Side-chain replacements in a nanobody against an actinomycete ATPase

The target was an ATPase from Actinomycetes, possibly a single domain of it: MSTTKRYVVTRRIHAAPQDVFRVLADPARHKDTEPGDWVRDAIDPQPITDTGQIFAINMFLEQAGGHYVMHNRVTEYDEDRTIAWEPGLLDDAGNHSPGGWFWRYDLQPDGDATAVTLTYDWTDTPQSFADQIGGMPPFPEQFIAESLATLDRAVR

The starting nanobody was: EVQLVESGGGLVQPGGSLRLSCAASGYTSSIDVMGWYRQAPGKGREFVAAINRGGDTYYADSVKGRFTISRDNSKNTVYLQMNSLRAEDTAVYYCAAKRGREFFFEYWGQGTQVTVSS

Here is the predicted structure of the unmutated complex.
């Protein structure tokens, strides 16, 4: 059976949509929005202001041989409402080739708080690549919930 | 291009040892990370161990304390010393390599069979 491959988790974060979005749109803050030591410092970070921007993050994953750099292309930008990016390979000519998975945050005002929905989708990740890295995603759905809890702490 | 050739697989009794080798040839100057993955029948490919150019090593939890990865940069060769082998270590072992600080492994060997049986 072929199915959409995604985790979708929602958390009510006690901050205004603008404050949540500002953290998500700032690659320099991304190391503070994920649990563990997977996401590290951004490389020459610039605020995200539109689709098509590429931002680079130092990453750590043992099955990648430790340190690597991931290049993320912004695919959705609707200020204070939606932001999304797709990790991929950036070649020397500046062409970004996505790996077929993405992160997407949707922000819905909820009184003095925000309902933040995080979608992690790997539907379009080629099976041959998923096999090479030991499967996608490299984490359970609980990691996505932990990611939102970490974001909650970072925005406060 | 880069070619990877594994050797050293075979049949061994539980508790035994094997040493795998993977020789890289071709345009090897850009290779940073080399490692080992394994695949048992009907299962996905599983990370085993990796080593970077600087000598940092990483292991799957299932093999820590039993397997040791090492590298001879002058020969572009990576080794996997496998001790205290168990039936669950039975798999085809693949050598892999990637350039620089890329996430994706670009080069893969043909694999070598390791069978652990009483």
């Amino acid at each position: 059976m072929s199915t959409t491959k995604r985790y979708v988790v929602t958390r009510r974060i006690h901050a205004a949509p603008q404050d949540v979005f500002r953290v998500l749109a700032d690659p320099a803050r991304h190391k503070d929005t994920e649990p563990g030591d997977w996401v590290r410092d951004a490389i020459d970070p610039q605020p995200i202001t539109d689709t098509g921007q590429i931002f680079a993050i130092n990453m750590f994953l043992e099955q990648a041989g430790g340190h690597y750099v991931m290049h993320n292309r912004v695919t959705e930008y609707d200020e204070d409402r939606t932001i999304a990016w797709e990790p991929g390979l950036l070649d020397d000519a500046g062409n970004h080739s996505p790996g077929g998975w993405f992160w997407r945050y949707d922000l819905q005002p909820d009184g003095d708080a925000t309902a933040v929905t995080l979608t992690y989708d790997w539907t379009d990740t080629p099976q041959s690549f998923a096999d090479q890295i030991g499967g996608m995603p490299p984490f359970p759905e609980q990691f996505i919930a932990e990611s939102l809890a970490t974001l909650d702490r970072a925005v406060r | 291009e880069v070619q990877l050739v594994e050797s050293g697989g075979g049949l061994v009794q539980p508790g035994g040892s094997l040493r795998l080798s993977c020789a890289a040839s071709g345009y090897t100057s850009s290779i940073d990370v080399m490692g080992w993955y394994r695949q048992a029948p009907g299962k996905g490919r599983e990370f085993v161990a990796a080593i970077n150019r600087g000598g940092d090593t990483y292991y799957a939890d299932s093999v820590k304390g039993r397997f040791t990865i090492s590298r001879d940069n002058s020969k572009n060769t990576v080794y996997l010393q496998m001790n205290s082998l168990r039936a669950e270590d039975t798999a085809v072992y693949y050598c892999a390599a990637k350039r620089g600080r890329e996430f994706f492994f670009e080069y893969w060997g043909q694999g070598t069979q390791v069978t652990v049986s009483s």

All structures and outcomes were computed, not measured. Numbering is sequential along each chain, with no antibody scheme.

The nanobody sat across target residues 60–70 and the region around a helix bearing Phe129, Gln132 and Ile133. In CDR3, Arg101 hydrogen-bonded backbone to backbone with target Val69, Phe103 and Phe104 met a largely hydrophobic patch around target Trp101, and Lys98 and Phe105 contacted target Ala64. CDR2's Tyr58 and the framework's Tyr37, Phe47 and Trp108 completed the interface. Each candidate was built from the incumbent, the best design so far. Replacements always refer to the binder.

Candidate 1. For tyrosine 58 to lysine with phenylalanine 103 to leucine, predicted binding was steady. The pose shifted: position 58 left target Phe60, Glu62, Gly65 and Gly66 to hydrogen-bond with the Gln132 backbone. Leu103 kept target Tyr68 and Met70 but traded Ala64, Trp101 and Ile133 for Phe129 and Gln132. The new contacts apparently only offset the old, and the incumbent stayed.

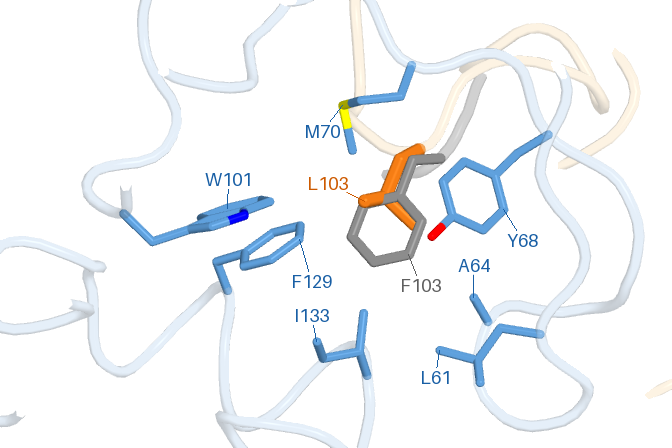
Phenylalanine 103 to leucine near target Tyr68, Met70 and Trp101, with the old side chain gray, the new one orange and target residues blue. Here and below, any dashes link polar atoms that lie close in one sampled model; the discussion ignores those that don't recur across predictions.

Candidate 2. Upon replacing arginine 101 with glycine and phenylalanine 104 with tyrosine, the complex was predicted to form about as readily. Gly101 lost side-chain packing but kept the backbone bond to target Val69. Tyr104 stayed on target Phe129 and exchanged Trp101 for Leu89. Neither was kept.

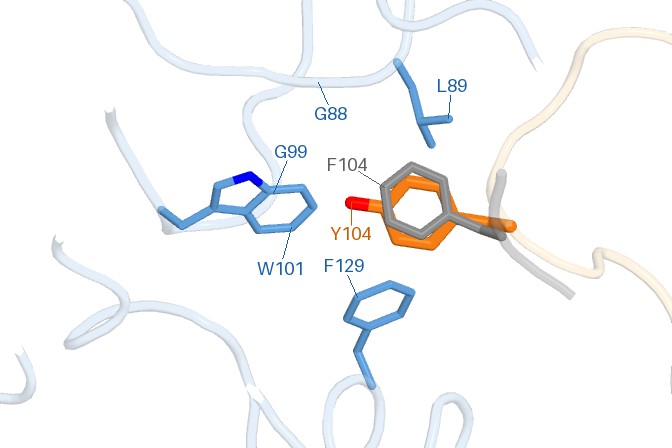
Phenylalanine 104 to tyrosine near target Leu89, Trp101 and Phe129.

Candidate 3. The arginine 101 to isoleucine variant's modelled grip was about as tight as before. Ile101 lost target His67 but still packed against Val69 and bonded to its backbone, suggesting that the main chain did much of the work here. Arginine stayed.

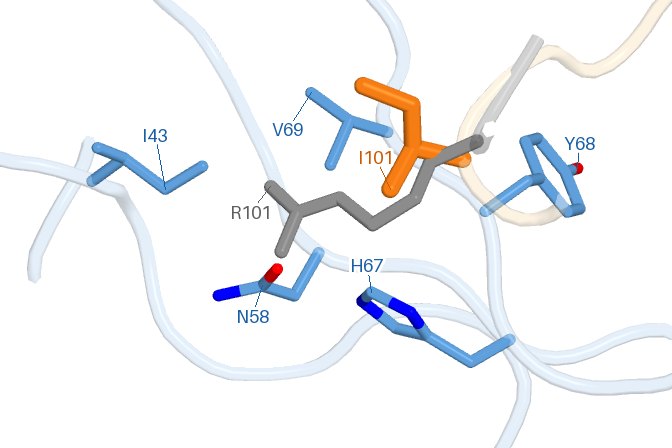
Arginine 101 to isoleucine near target His67, Tyr68 and Val69.

Candidate 4. Benchmarked against the incumbent, tyrosine 58 to aspartate with arginine 101 to phenylalanine ranked far lower for predicted binding and was dropped. No reliable pose emerged. Aspartate may have been repelled by target Glu62, but the two effects could not be separated.

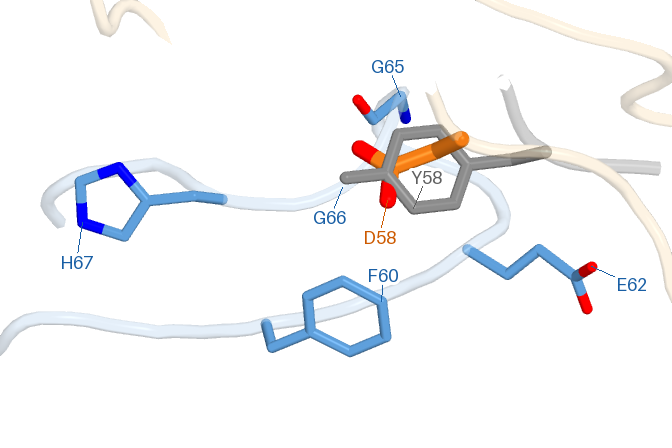
Tyrosine 58 to aspartate near target Phe60, Glu62 and Gly65.

Candidate 5. Predicted affinity following phenylalanine 105 to isoleucine turned out lower. The ring had rested against target Ala64, and without it the binder could not be placed with confidence. A branched side chain perhaps covered that small residue less well. Phenylalanine stayed.

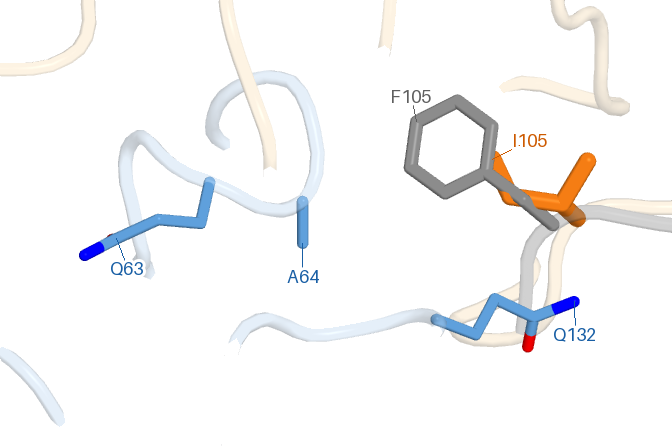
Phenylalanine 105 to isoleucine near target Gln63, Ala64 and Gln132.

Candidate 6. For tyrosine 58 to arginine with arginine 101 to tryptophan, predicted binding was far lower, and the pair was discarded. The pose was too uncertain to read. Losing the ring against target Phe60, adding bulk beside target Val69, or both could have been responsible.

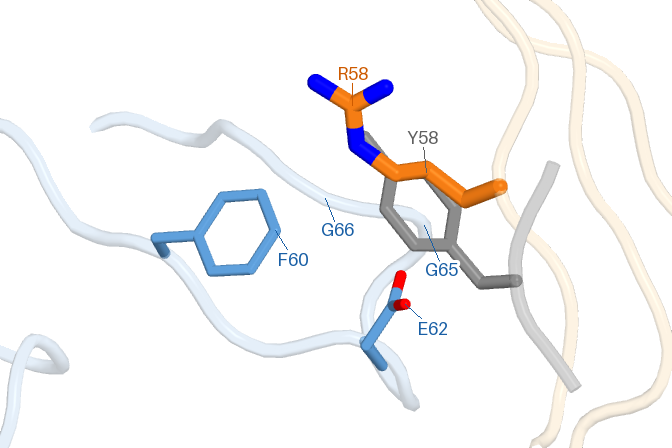
Tyrosine 58 to arginine near target Phe60, Glu62 and Gly66.

Candidate 7. Upon replacing arginine 101 with glutamate, the complex was predicted to form more readily. Glu101 kept the same packing on target His67 and Val69 and the same backbone bond, so local contacts did not explain the gain. Elsewhere, binder Arg45 reached target Asp131 and binder Phe104 reached target Leu89, hinting at slightly better seating. This became the incumbent.

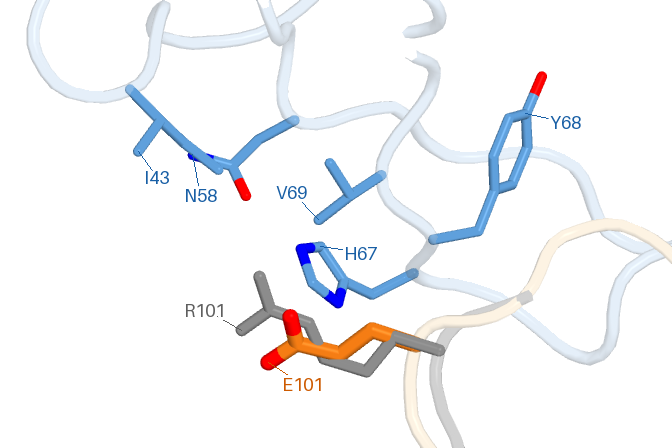
Arginine 101 to glutamate near target Asn58, His67 and Val69.

Candidate 8. With phenylalanine 105 to isoleucine, now alongside Glu101, the modelled grip was looser. Ile105 left target Ala64 and only grazed Gln132. Binder Phe104 gained target Gly88, but the framework lost its hydrogen bond to target Gln63 and its packing on Glu62 and Asp131. The ring seemed to help seat the framework, and it was retained.

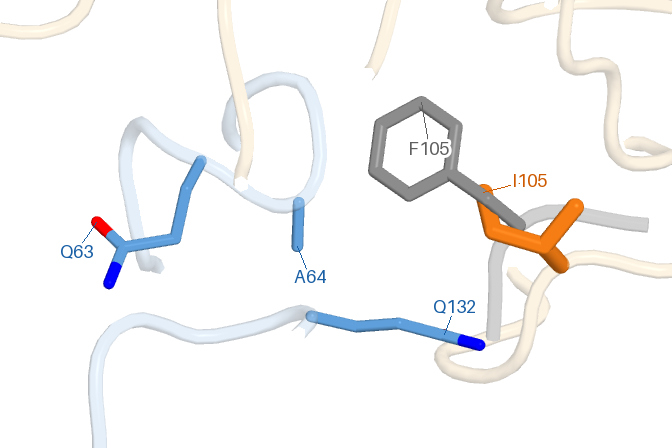
Phenylalanine 105 to isoleucine near target Gln63, Ala64 and Gln132.

Candidate 9. Against the incumbent, alanine 50 to valine with phenylalanine 104 to asparagine ranked higher for predicted binding. In CDR2, Ala50 had only brushed target Gly65, whereas the larger Val50 packed on Gln63. Asn104 kept target Leu89 and Phe129, and its amide allowed a hydrogen bond to Gln132. Binder Asn52 and Phe105 gained backbone partners in target Gly65 and Gln132, respectively, while some packing on Glu62 and Ala64 disappeared. The added hydrogen bonds plausibly outweighed that loss. Both replacements were carried forward, sharing the credit.

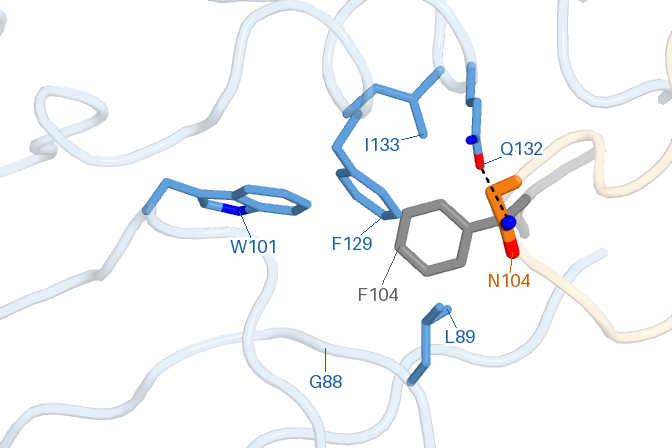
Phenylalanine 104 to asparagine near target Leu89, Phe129 and Gln132.

Candidate 10. Predicted affinity following glycine 54 to serine was essentially unchanged. Neither residue made lasting contact with the target from this CDR2 position, so the hydroxyl presumably had nothing to engage. Glycine stayed.

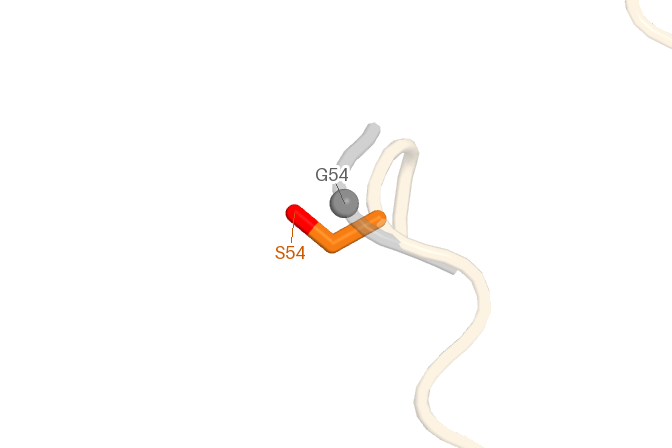
Glycine 54 to serine, with no target residue near enough to draw.

Candidate 11. For valine 33 to tryptophan with asparagine 104 to aspartate, predicted binding was far lower, with no dependable pose. CDR1's Val33 had lain against target Gly65, where tryptophan may not have fitted. Aspartate also removed a hydrogen-bond donor and put charge beside target Phe129. Either could have mattered, and both were dropped.

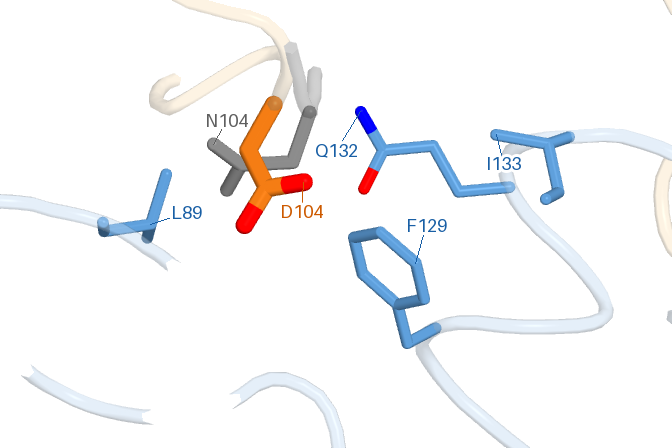
Asparagine 104 to aspartate near target Leu89, Phe129 and Gln132.

Candidate 12. Upon replacing glutamate 101 with glycine and asparagine 104 with phenylalanine, the complex was predicted to form less readily. Gly101 kept only its backbone bond to target Val69. Phe104 packed on target Trp101, Phe129 and Ile133, but the Gln132 hydrogen bonds from binder positions 104 and 105 vanished, as did Val50's contact with target Gln63. Hydrophobic packing apparently did not repay these losses. The incumbent stood.

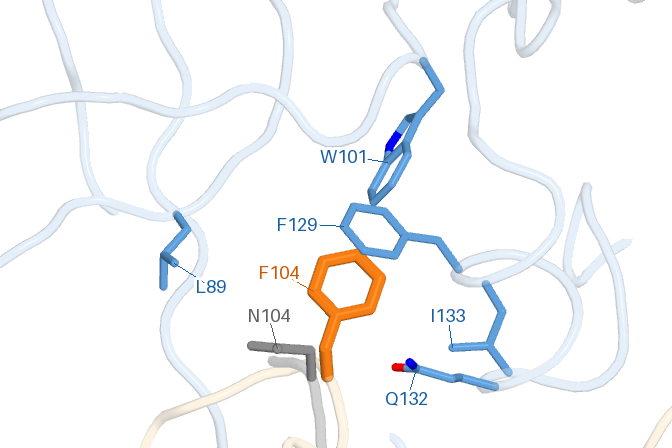
Asparagine 104 to phenylalanine near target Trp101, Phe129, Gln132 and Ile133.

Candidate 13. The glycine 100 to leucine variant's modelled grip was looser. Glycine had skimmed target His67, and leucine merely skimmed His67 and Tyr68. Contacts did not explain the decline, though CDR3 may have needed glycine's backbone freedom. Glycine was kept.

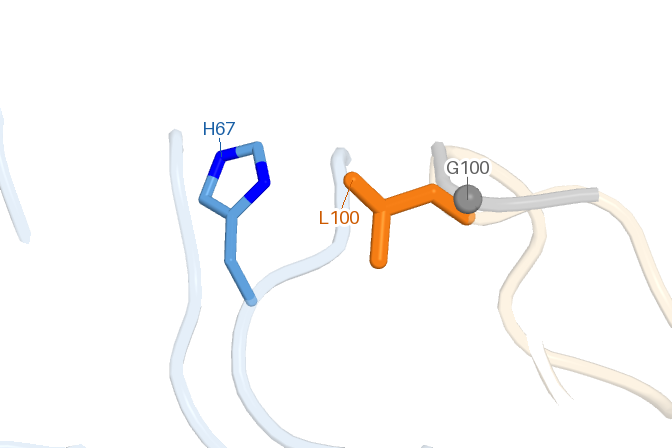
Glycine 100 to leucine near target His67.

Candidate 14. Compared with the incumbent, tyrosine 58 to tryptophan ranked lower for predicted binding. The larger ring kept target Phe60, Glu62 and Gly65 and added Gly66, but binder Val50 lost target Gln63 and binder Asn52 lost its bond to Gly65. The bulk probably displaced its CDR2 neighbours. Tyrosine stayed.

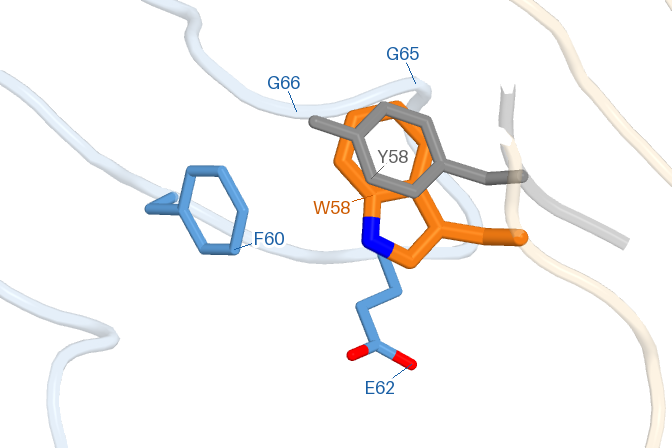
Tyrosine 58 to tryptophan near target Phe60, Glu62, Gly65 and Gly66.

Candidate 15. Predicted affinity following tyrosine 58 to glycine with phenylalanine 103 to tyrosine turned out lower. Gly58 retained only a glancing contact with target Glu62, while Tyr103 kept phenylalanine's partners and added target Ala64. Binder Val50 moved from target Gln63 to Gly65, and Asn52 lost its hydrogen bond. Weakened CDR2 contact seemed the likelier cause, though it was not isolated. Neither was kept.

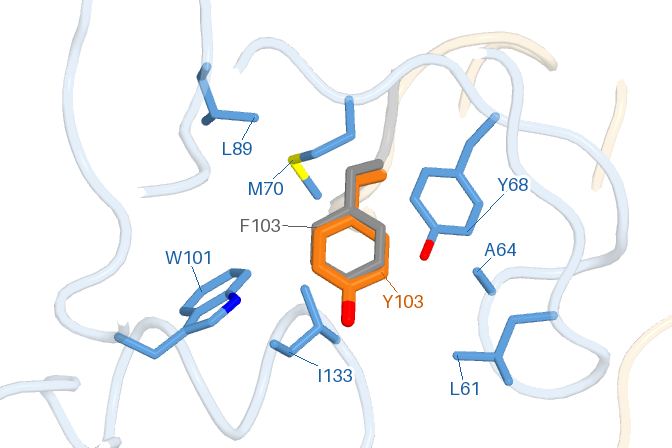
Phenylalanine 103 to tyrosine near target Ala64, Tyr68, Met70 and Trp101.

Candidate 16. For glutamate 102 to arginine with phenylalanine 103 to leucine, predicted binding was higher. Arg102, like glutamate, hardly touched target Tyr68 and Leu89. Leu103 matched the ring's packing on target Tyr68, Met70, Trp101 and Ile133, and binder Asn104 lost target Leu89. These contacts did not explain the gain, although a positive charge might have suited this acidic target. Both replacements entered the incumbent.

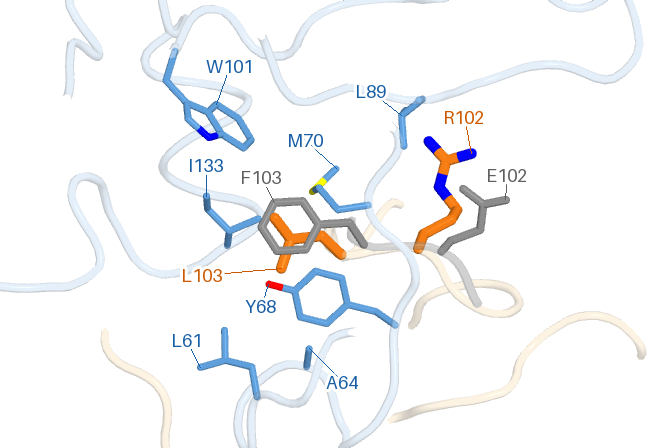
Phenylalanine 103 to leucine and glutamate 102 to arginine near target Tyr68, Met70, Leu89 and Trp101.

Candidate 17. Upon replacing asparagine 52 with aspartate and phenylalanine 105 with tyrosine, the complex was predicted to form far less readily, with no trustworthy pose. Aspartate may have been unable to keep asparagine's bond to the target's Gly65 backbone, or the new hydroxyl may have disturbed position 105's backbone bond to target Gln132. The pair was rejected.

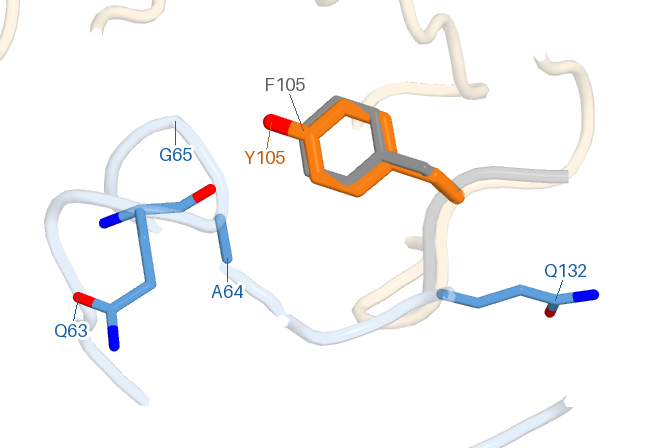
Phenylalanine 105 to tyrosine, laid onto the earlier design's pose, near target Gln63, Ala64 and Gln132.

Candidate 16 was best overall, carrying Val50, Glu101, Arg102, Leu103 and Asn104. Its interface was confidently modelled, and its predicted binding far exceeded that of the start.

Its sequence was: EVQLVESGGGLVQPGGSLRLSCAASGYTSSIDVMGWYRQAPGKGREFVAVINRGGDTYYADSVKGRFTISRDNSKNTVYLQMNSLRAEDTAVYYCAAKRGERLNFEYWGQGTQVTVSS

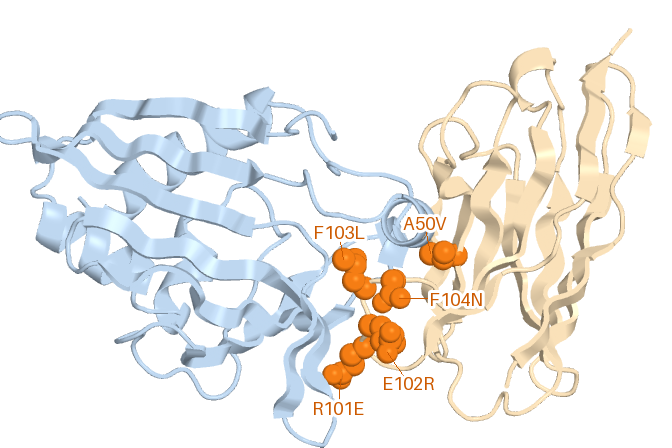
The final complex, with the target pale blue, the binder pale orange and side chains differing from the start as orange spheres.

The predictions favored a binder that hydrogen-bonded to the target's exposed backbone: Tyr37 to Gln63, Lys98 to Ala64, Asn52 to Gly65, position 101 to Val69 and Phe105 to Gln132. Position 103 suited a hydrophobic side chain, with leucine sufficient for the target's Tyr68, Met70, Trp101 and Ile133 patch. Position 104 suited a neutral amide facing target Gln132. Glutamate did best at 101, tyrosine at 58 and phenylalanine at 105, while Val50 and Arg102 were supported only in pairs.

The predictions disfavored tryptophan at 58, leucine at 100 and isoleucine at 105. With less certainty, since these came in pairs, they also argued against aspartate at 52, 58 or 104, arginine or glycine at 58, tyrosine at 105 and large aromatics at 33 or 101.